The target was endoribonuclease YbeY from Candidatus Kuenenbacteria.

Target sequence: MLKIEINNTAAATLPDRTIKKQFKKFLLARQIKNAEISLAFVDKKTMRRLNHSYRGLDQPTDVLSFSYRYKNGMLDGEIVICCQIAQEQAKKFGHSFESEIIRLLAHGFLHLIGYDHRTIKERQKMQRLEEKIIKPSLCLA

Starting minibinder: MIDLDVKPGMPLAEAIVYLREALPDAEIVAERFRRPGVLEVRVRFPDGSVRTFVIDTNTGRVEEV

The two are predicted to dock like this:
């Protein structure tokens, strides 16, 4: 059973139904059939506090992921996205706010299931995986 | 009962920060995701006791169980 909740404390309008649908596709593509996922959308102030508390960096960031359980086809976790930074990045990268939210969700999802990008090689691998799960029609599901 | 400034819609990660700040001498030893927005935490206190709290960010409540 896939349970996905969206909590939005940012001043941005979100396509909640599209977000839930896309995140379910990420889960199913990785054969995760049991998940309890919280998707939290926050402002820069909240993200700055979280990034400082968990990573020691007193600045906002675009996405943070918190995995509470990943085993035996079960995933429980939380992904926190800064809407203001997502809006800024969407303009910078030349795509829609919705597309940037989906990209950040893909990035956060890979972190939930244990991927990391501490090295350049790991970062490049994550970027390729992000593109693959956003565009699943390239391969048979 | 712990009185924390947990508000509805707050990320669980933020509620955990407030919990740690309220209990600086205790250690979170286990976390269990009950459902979206609801986390059970087990906390070891300096006296060796372990107490269990349920954080519900949908309602903004923190209760000992």
């Amino acid at each position: 059973m896939l349970k996905i909740e969206i909590n939005n404390t940012a001043a941005a309008t979100l396509p909640d139904r599209t977000i839930k649908k896309q995140f379910k596709k990420f889960l199913l593509a990785r054969q995760i059939k049991n998940a309890e996922i919280s998707l939290a959308f926050v402002d820069k102030k909240t993200m700055r506090r979280l990034n400082h508390s968990y990573r020691g960096l007193d600045q906002p960031t675009d996405v943070l992921s918190f995995s509470y359980r990943y085993k035996n086809g079960m995933l429980d976790g939380e992904i926190v996205i800064c809407c203001q930074i997502a809006q800024e990045q969407a303009k910078k990268f030349g795509h829609s706010f919705e597309s940037e939210i989906i990209r950040l969700l893909a990035h956060g999802f890979l972190h939930l299931i244990g991927y990391d990008h501490r090295t350049i090689k790991e970062r490049q691998k994550m970027q390729r995986l992000e593109e693959k799960i956003i565009k699943p029609s390239l391969c048979l599901a | 009962m712990i009185d924390l400034d947990v508000k509805p819609g707050m990320p669980l990660a933020e509620a955990i920060v407030y919990l740690r700040e309220a209990l600086p001498d205790a250690e979170i030893v286990a976390e269990r995701f009950r459902r979206p927005g609801v986390l059970e935490v087990r906390v070891r206190f300096p006296d060796g006791s372990v107490r269990t709290f349920v954080i519900d960010t949908n309602t903004g409540r923190v209760e000992e169980v």

Every structure and binding outcome here was predicted by computer, and none was measured.

We begin with I16E/Y18H. In the binder's first helix, I16 only grazed the target's Y54 and Y68, while Y18 lay against the target's R49 and hydrogen-bonded to it. Predicted binding was essentially unchanged, and the starting design remained the parent. E16 stayed at the margin and H18 hardly reached R49, so the tyrosine's bond appeared dispensable, at least in this pairing.

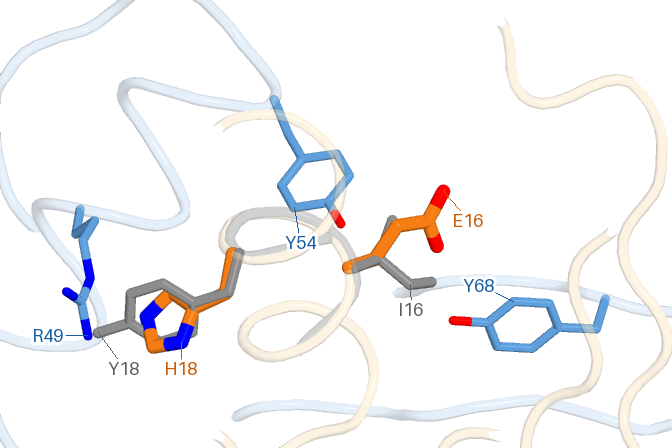
I16E/Y18H near the target's R49, Y54 and Y68, with old side chains in gray, new ones in orange and target residues in blue. Each close-up shows one of several predicted models, with close polar atoms joined by dashes; the text goes by what most predictions agree on, which may be fewer bonds.

L12F/I16V changed that same marginal isoleucine along with binder L12, whose backbone hydrogen-bonded to the target's E78. Computed binding went up, and this variant became the parent. F12 kept the backbone bond and added contact with the target's S38 and E78, while V16 just brushed Y54. Either the added contact or the trimmed side chain could have helped.

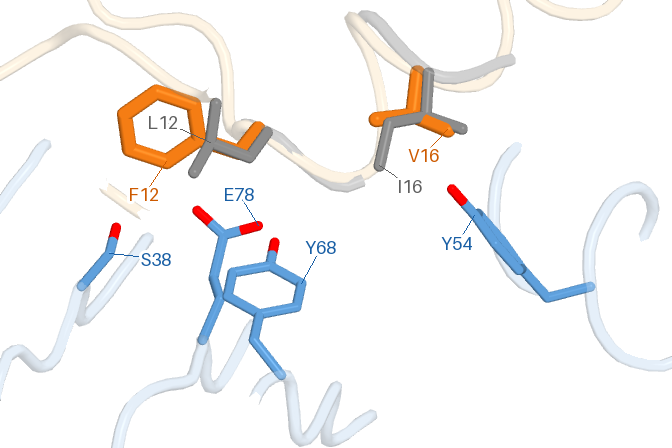
L12F/I16V with the target's S38, Y54, Y68 and E78.

Next came P11I/F33Y. The binder's loop residue P11 rested on the target's A40 and V42, and F33, in the first strand, lay across the target's E36, Y68, D76 and G77. The variant scored level with the parent and was set aside. I11 extended to the target's V80, and Y33 hydrogen-bonded to its E5 but left Y68 and G77. The gains and losses may have cancelled.

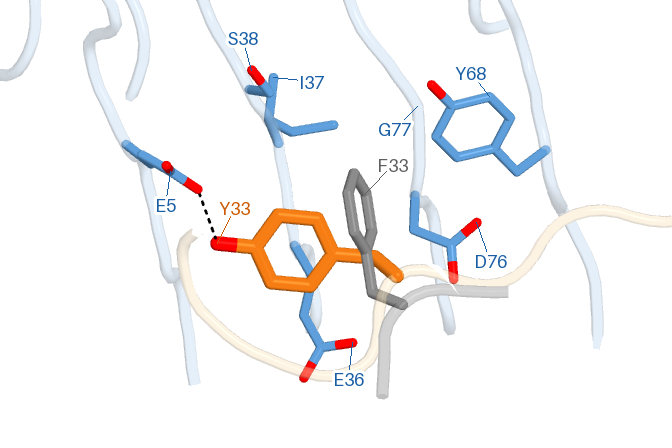
F33Y with the target's E5, E36, Y68, D76 and G77.

G37Y replaced a binder loop glycine that made only glancing contact with the target's E5. Predicted affinity decreased. The tyrosine reached the target's N7, but binder F33 lost its contact with G77. Glycine allows backbone angles that other residues resist, and this loop may have needed that freedom.

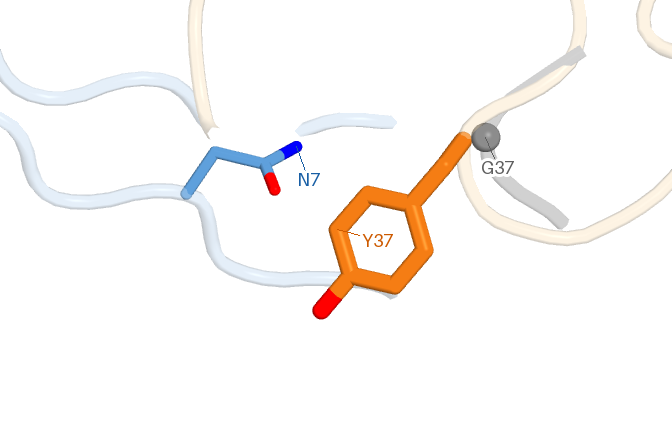
G37Y beside the target's N7.

In G9V/Y18S, the binder's loop glycine had skimmed the target's N7 and T9, and Y18 had its hold on R49. This pair scored below the parent. V9 stayed peripheral, and S18 still hydrogen-bonded to R49 without lying against it. Since histidine had been tolerated at 18 with little contact, losing the glycine was a plausible cause, though it was not tested alone.

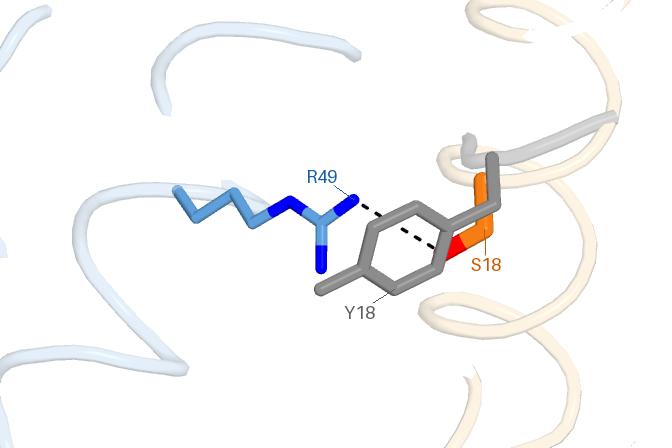
Y18S beside the target's R49.

V16F changed only the binder valine at the edge of the target's Y54. Computed binding went down. F16 did meet the target's Y68, and the backbone of binder G37 gained a hydrogen bond to E5, so the contacts did not explain the decline. Perhaps the ring was too bulky for its place on the helix.

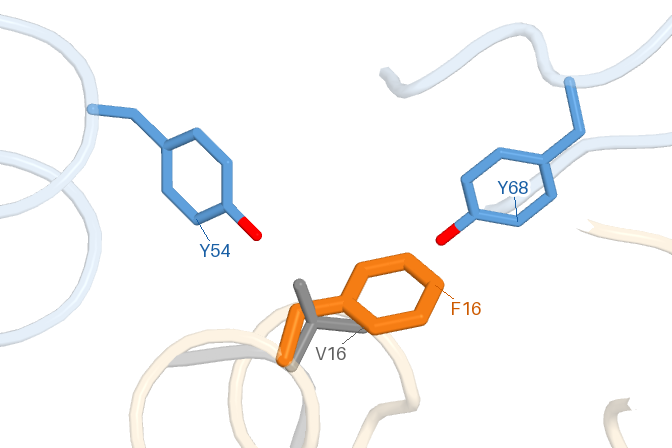
V16F with the target's Y54 and Y68.

E31G/F33Y altered the binder's first strand, where both old side chains leaned on the target's Y68 and F33 also covered E36, D76 and G77. Predicted binding was weaker. Y33 kept those contacts and added a hydrogen bond to the backbone of G77, whereas G31 all but lost Y68. The tyrosine had appeared earlier without a net cost, which cast suspicion on the glycine, a poor strand former with no side chain to lay against a ring.

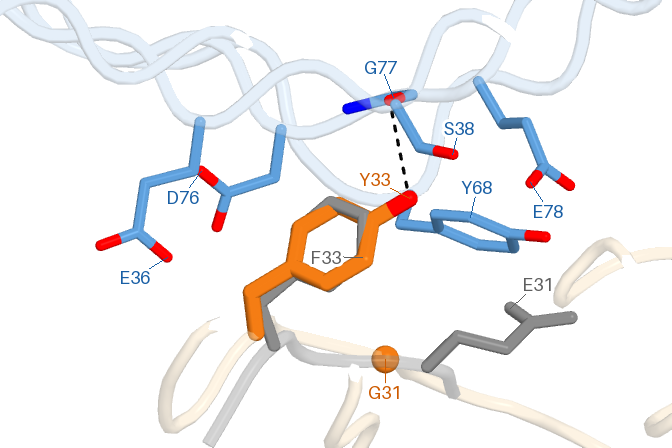
E31G/F33Y with the target's E36, Y68, D76 and G77.

F33Q/P36L paired a change to that same phenylalanine with one at binder P36, a loop residue that in this parent only brushed the target's E5. Predicted affinity increased, and the variant took over as parent. Q33 hydrogen-bonded to the backbone of the target's E36 while staying against Y68 and D76. L36 settled against the target's K3, E5, E36 and I37, and its own backbone bonded to E36. Leucine has the backbone NH that proline lacks, so the pair probably fitted this target strand better, though neither mutation could be credited alone.

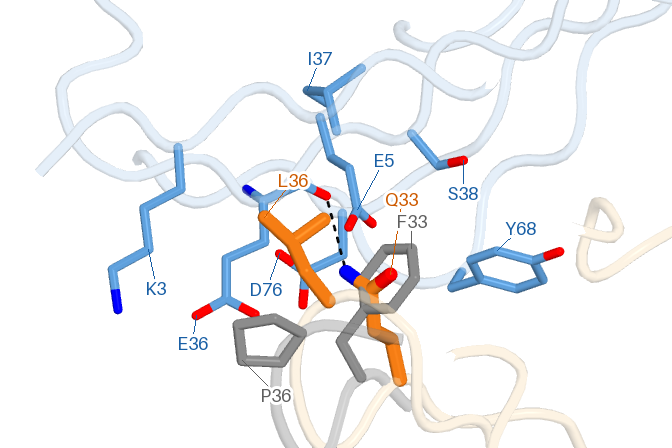
F33Q/P36L with the target's K3, E5, E36, I37, Y68 and D76.

F12L restored the binder's original leucine. By now F12 touched the target's Y68 and E78, with its backbone still bonded to E78. The variant scored above the parent and replaced it. L12 kept only the backbone bond, while binder L36 gained contact with the target's S38. So the ring was unnecessary in this setting, and removing it may have let the loop sit better. That also hinted, without proof, that I16V had supplied the earlier gain.

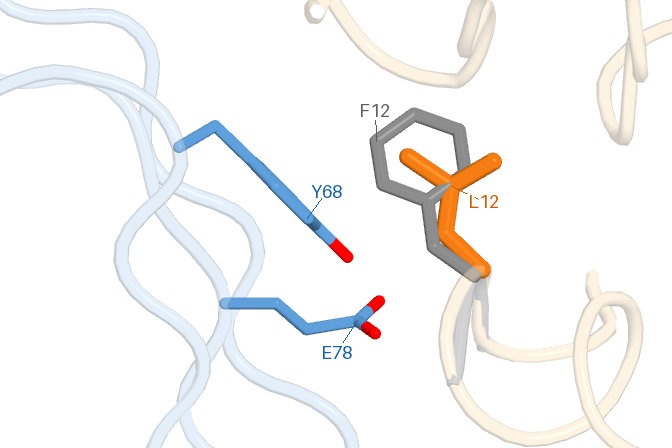
F12L with the target's Y68 and E78.

Then came E31A/T57V. Binder E31 rested against the target's Y68, and T57 sat in a loop with no lasting contact to the target. Computed binding went down sharply. A31 scarcely reached Y68 and V57 stayed clear of the interface, while the binder's helix lost contacts with T46, R49 and Y54. As with glycine at 31, a shortened side chain accompanied a decline, suggesting that the glutamate's length mattered. An effect of T57V on the fold remained possible.

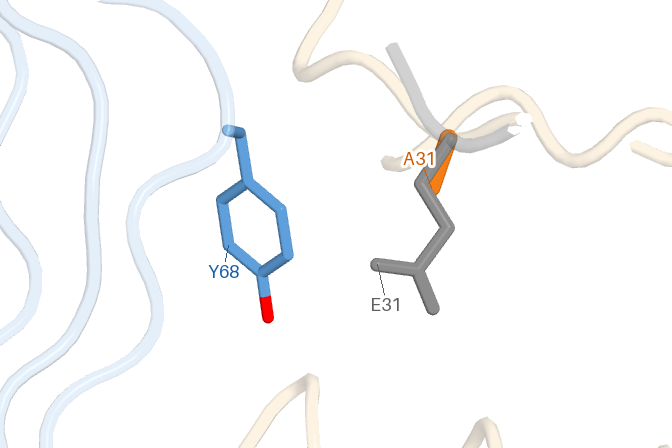
E31A beside the target's Y68.

E14K/R20L changed charged residues in the binder's helix. E14 touched the target's T46, and R20 lay along Y54 while hydrogen-bonding to both the side chain and the backbone of S53. Predicted binding was much weaker. K14 still touched T46, but L20 fell away from the target. Leucine could not replace the arginine's hydrogen bonds, and the lysine put a positive charge near the target's R49, so either could have hurt.

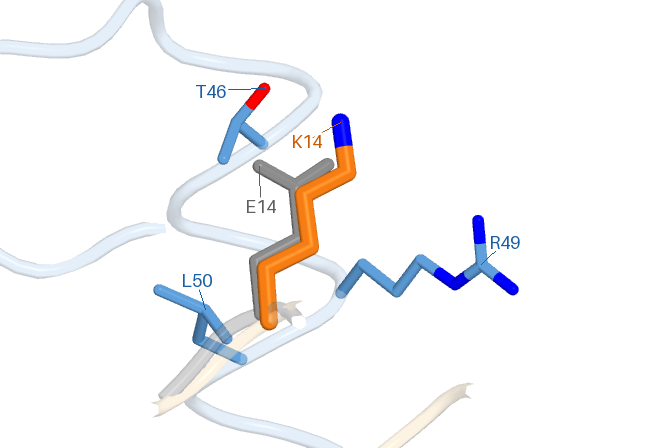
E14K with the target's T46, R49 and L50.

A13L/E14A changed that glutamate beside T46 together with binder A13, which nestled against the target's Y54 and F66 and made backbone hydrogen bonds to Y54 and E78. The variant scored far below the parent. L13 kept those interactions and reached the target's V80, while A14 left T46 and binder V17 lost R49. A larger residue may have wedged the helix out of place, or the missing acid may have been the cost.

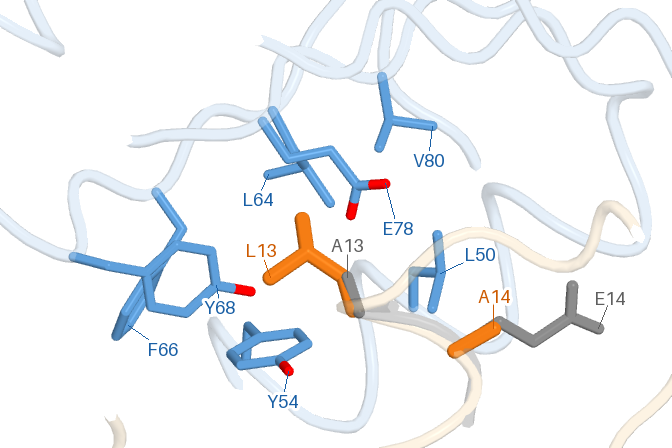
A13L/E14A with the target's L50, Y54, F66, E78 and V80.

A13R/Q33W took the same alanine against Y54 and F66, plus binder Q33, which bonded to the backbone of the target's E36 and touched Y68. Predicted affinity decreased. R13 added hydrogen bonds to Y54 and Y68, and W33 spread over E36, Y68, D76 and G77. However, binder R20 lost a bond to S53 and its contact with Y54, and binder E31 lost Y68. The large newcomers seemed to gain their contacts at other residues' expense.

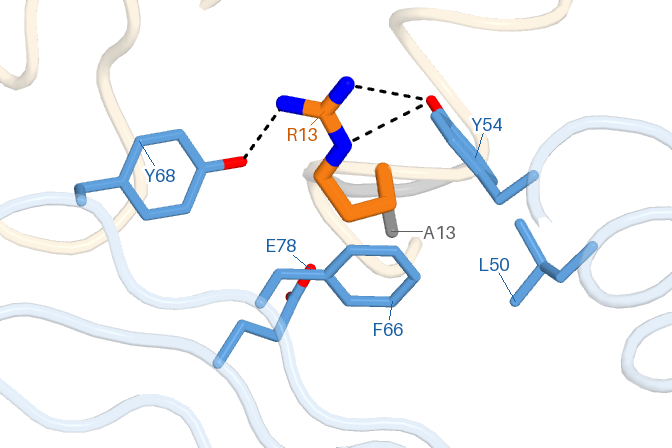
A13R with the target's Y54, F66, Y68 and E78.

In V17A/E21H, both binder positions faced a target helix: V17 sat against R49, S53 and Y54, and E21 formed a salt bridge with R49. There was a steep drop in computed binding. A17 only skimmed that helix and H21 no longer engaged the target. Binder E14 took up a salt bridge with R49, but this apparently could not make up for the lost nonpolar contact, the original bridge, or both.

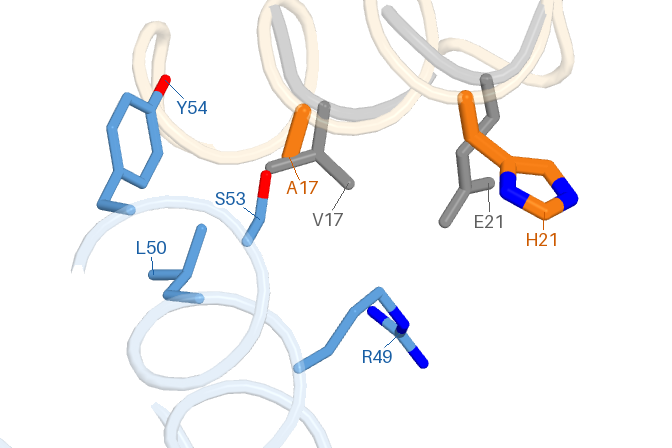
V17A/E21H with the target's R49, L50, S53 and Y54.

V16L/V17L lengthened neighboring binder valines, the first at the fringe of the target's Y54 and the second seated on R49, S53 and Y54. Predicted affinity decreased greatly. L16 remained marginal and L17 added the target's L50, but binder R20 again lost Y54 and a bond to S53. Binder E14 traded T46 for a salt bridge with R49. The extra bulk probably disturbed the fit between the helices.

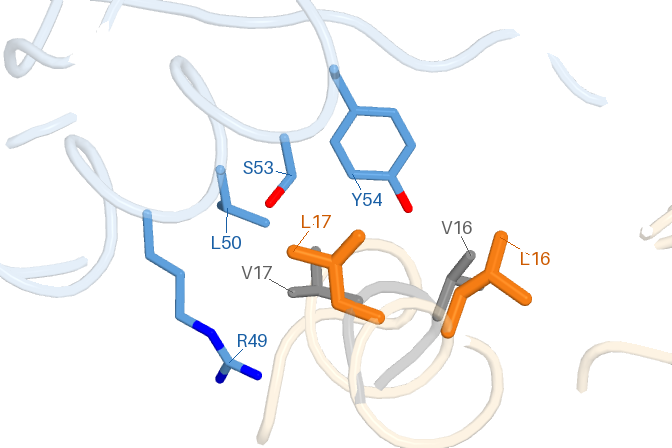
V16L/V17L with the target's R49, L50, S53 and Y54.

L39R changed a leucine in the binder's second strand that lay against the target's Y68. On its own, this mutation made predicted binding far weaker. R39 still touched Y68, but binder E31 no longer did, Q33 lost its bond to the target's E36 backbone, and E21 lost its salt bridge with R49. A long, charged side chain seemed to unsettle the arrangement around Y68, with effects reaching the helix.

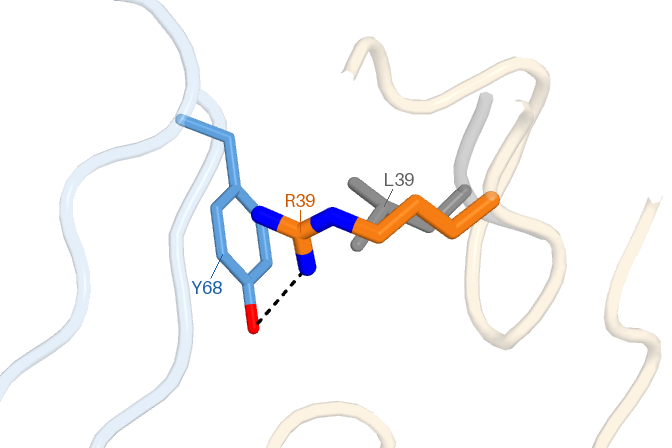
L39R beside the target's Y68.

I28V trimmed a residue in the binder's first strand that made no persistent contact with the target. Computed binding held about steady, and the parent was kept. V28 also stayed away from the target, and although binder E14 lost T46, this conservative swap appeared to matter little.

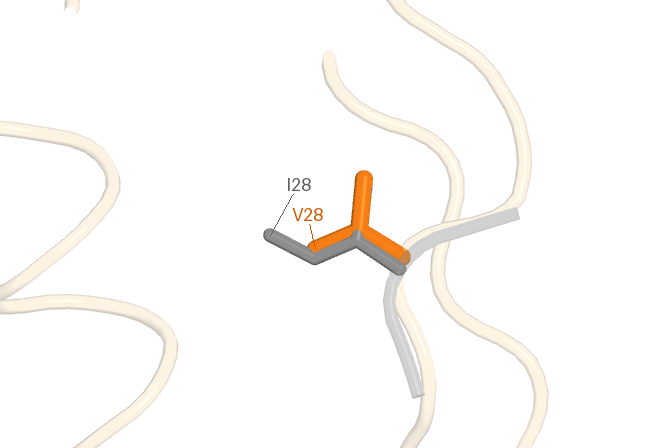
I28V, with no target residue near enough to be drawn.

The best design overall was therefore the one produced by F12L. With position 12 back at leucine, it differed from the start by I16V/F33Q/P36L. Its predicted binding was far stronger than the starting design's, and its interface was modelled with confidence.

Final sequence: MIDLDVKPGMPLAEAVVYLREALPDAEIVAERQRRLGVLEVRVRFPDGSVRTFVIDTNTGRVEEV

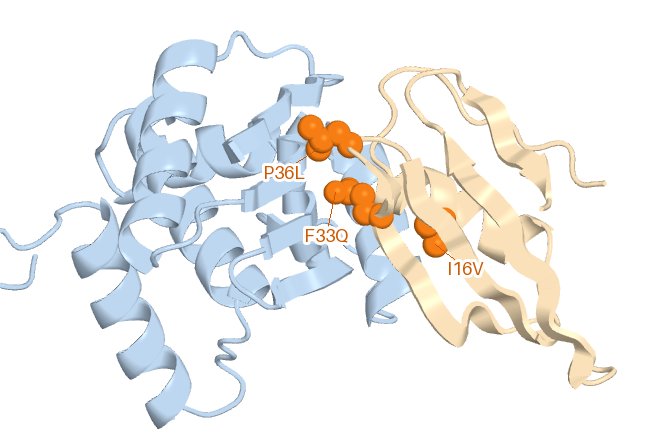
The whole final complex, with the target in pale blue, the binder in pale orange and side chains that differ from the start as orange spheres.

So what did this target want? The predictions favored a closely fitted binder helix, with the backbone at 12 and 13 bonded to the target's E78 and Y54. Position 12 did better as leucine than as phenylalanine, and the best design kept a small alanine at 13 and compact valines at 16 and 17. Around these, it kept R20 to hydrogen-bond with the target's S53, and the acids E14 and E21 near the target's R49, although those residues were only tested in paired mutations.

On the binder's sheet, the predictions favored a nonpolar L39 and a long E31 against the target's Y68. They also favored Q33 and L36 together, supplying hydrogen bonds and nonpolar contact along the target strand around E36, with glycine retained at binder position 37. The changes to avoid were a positive charge at 39, a shortened side chain at 31, and bulk at 13, 16, 17 or 37, where larger residues often touched more of the target and yet came with weaker predicted binding.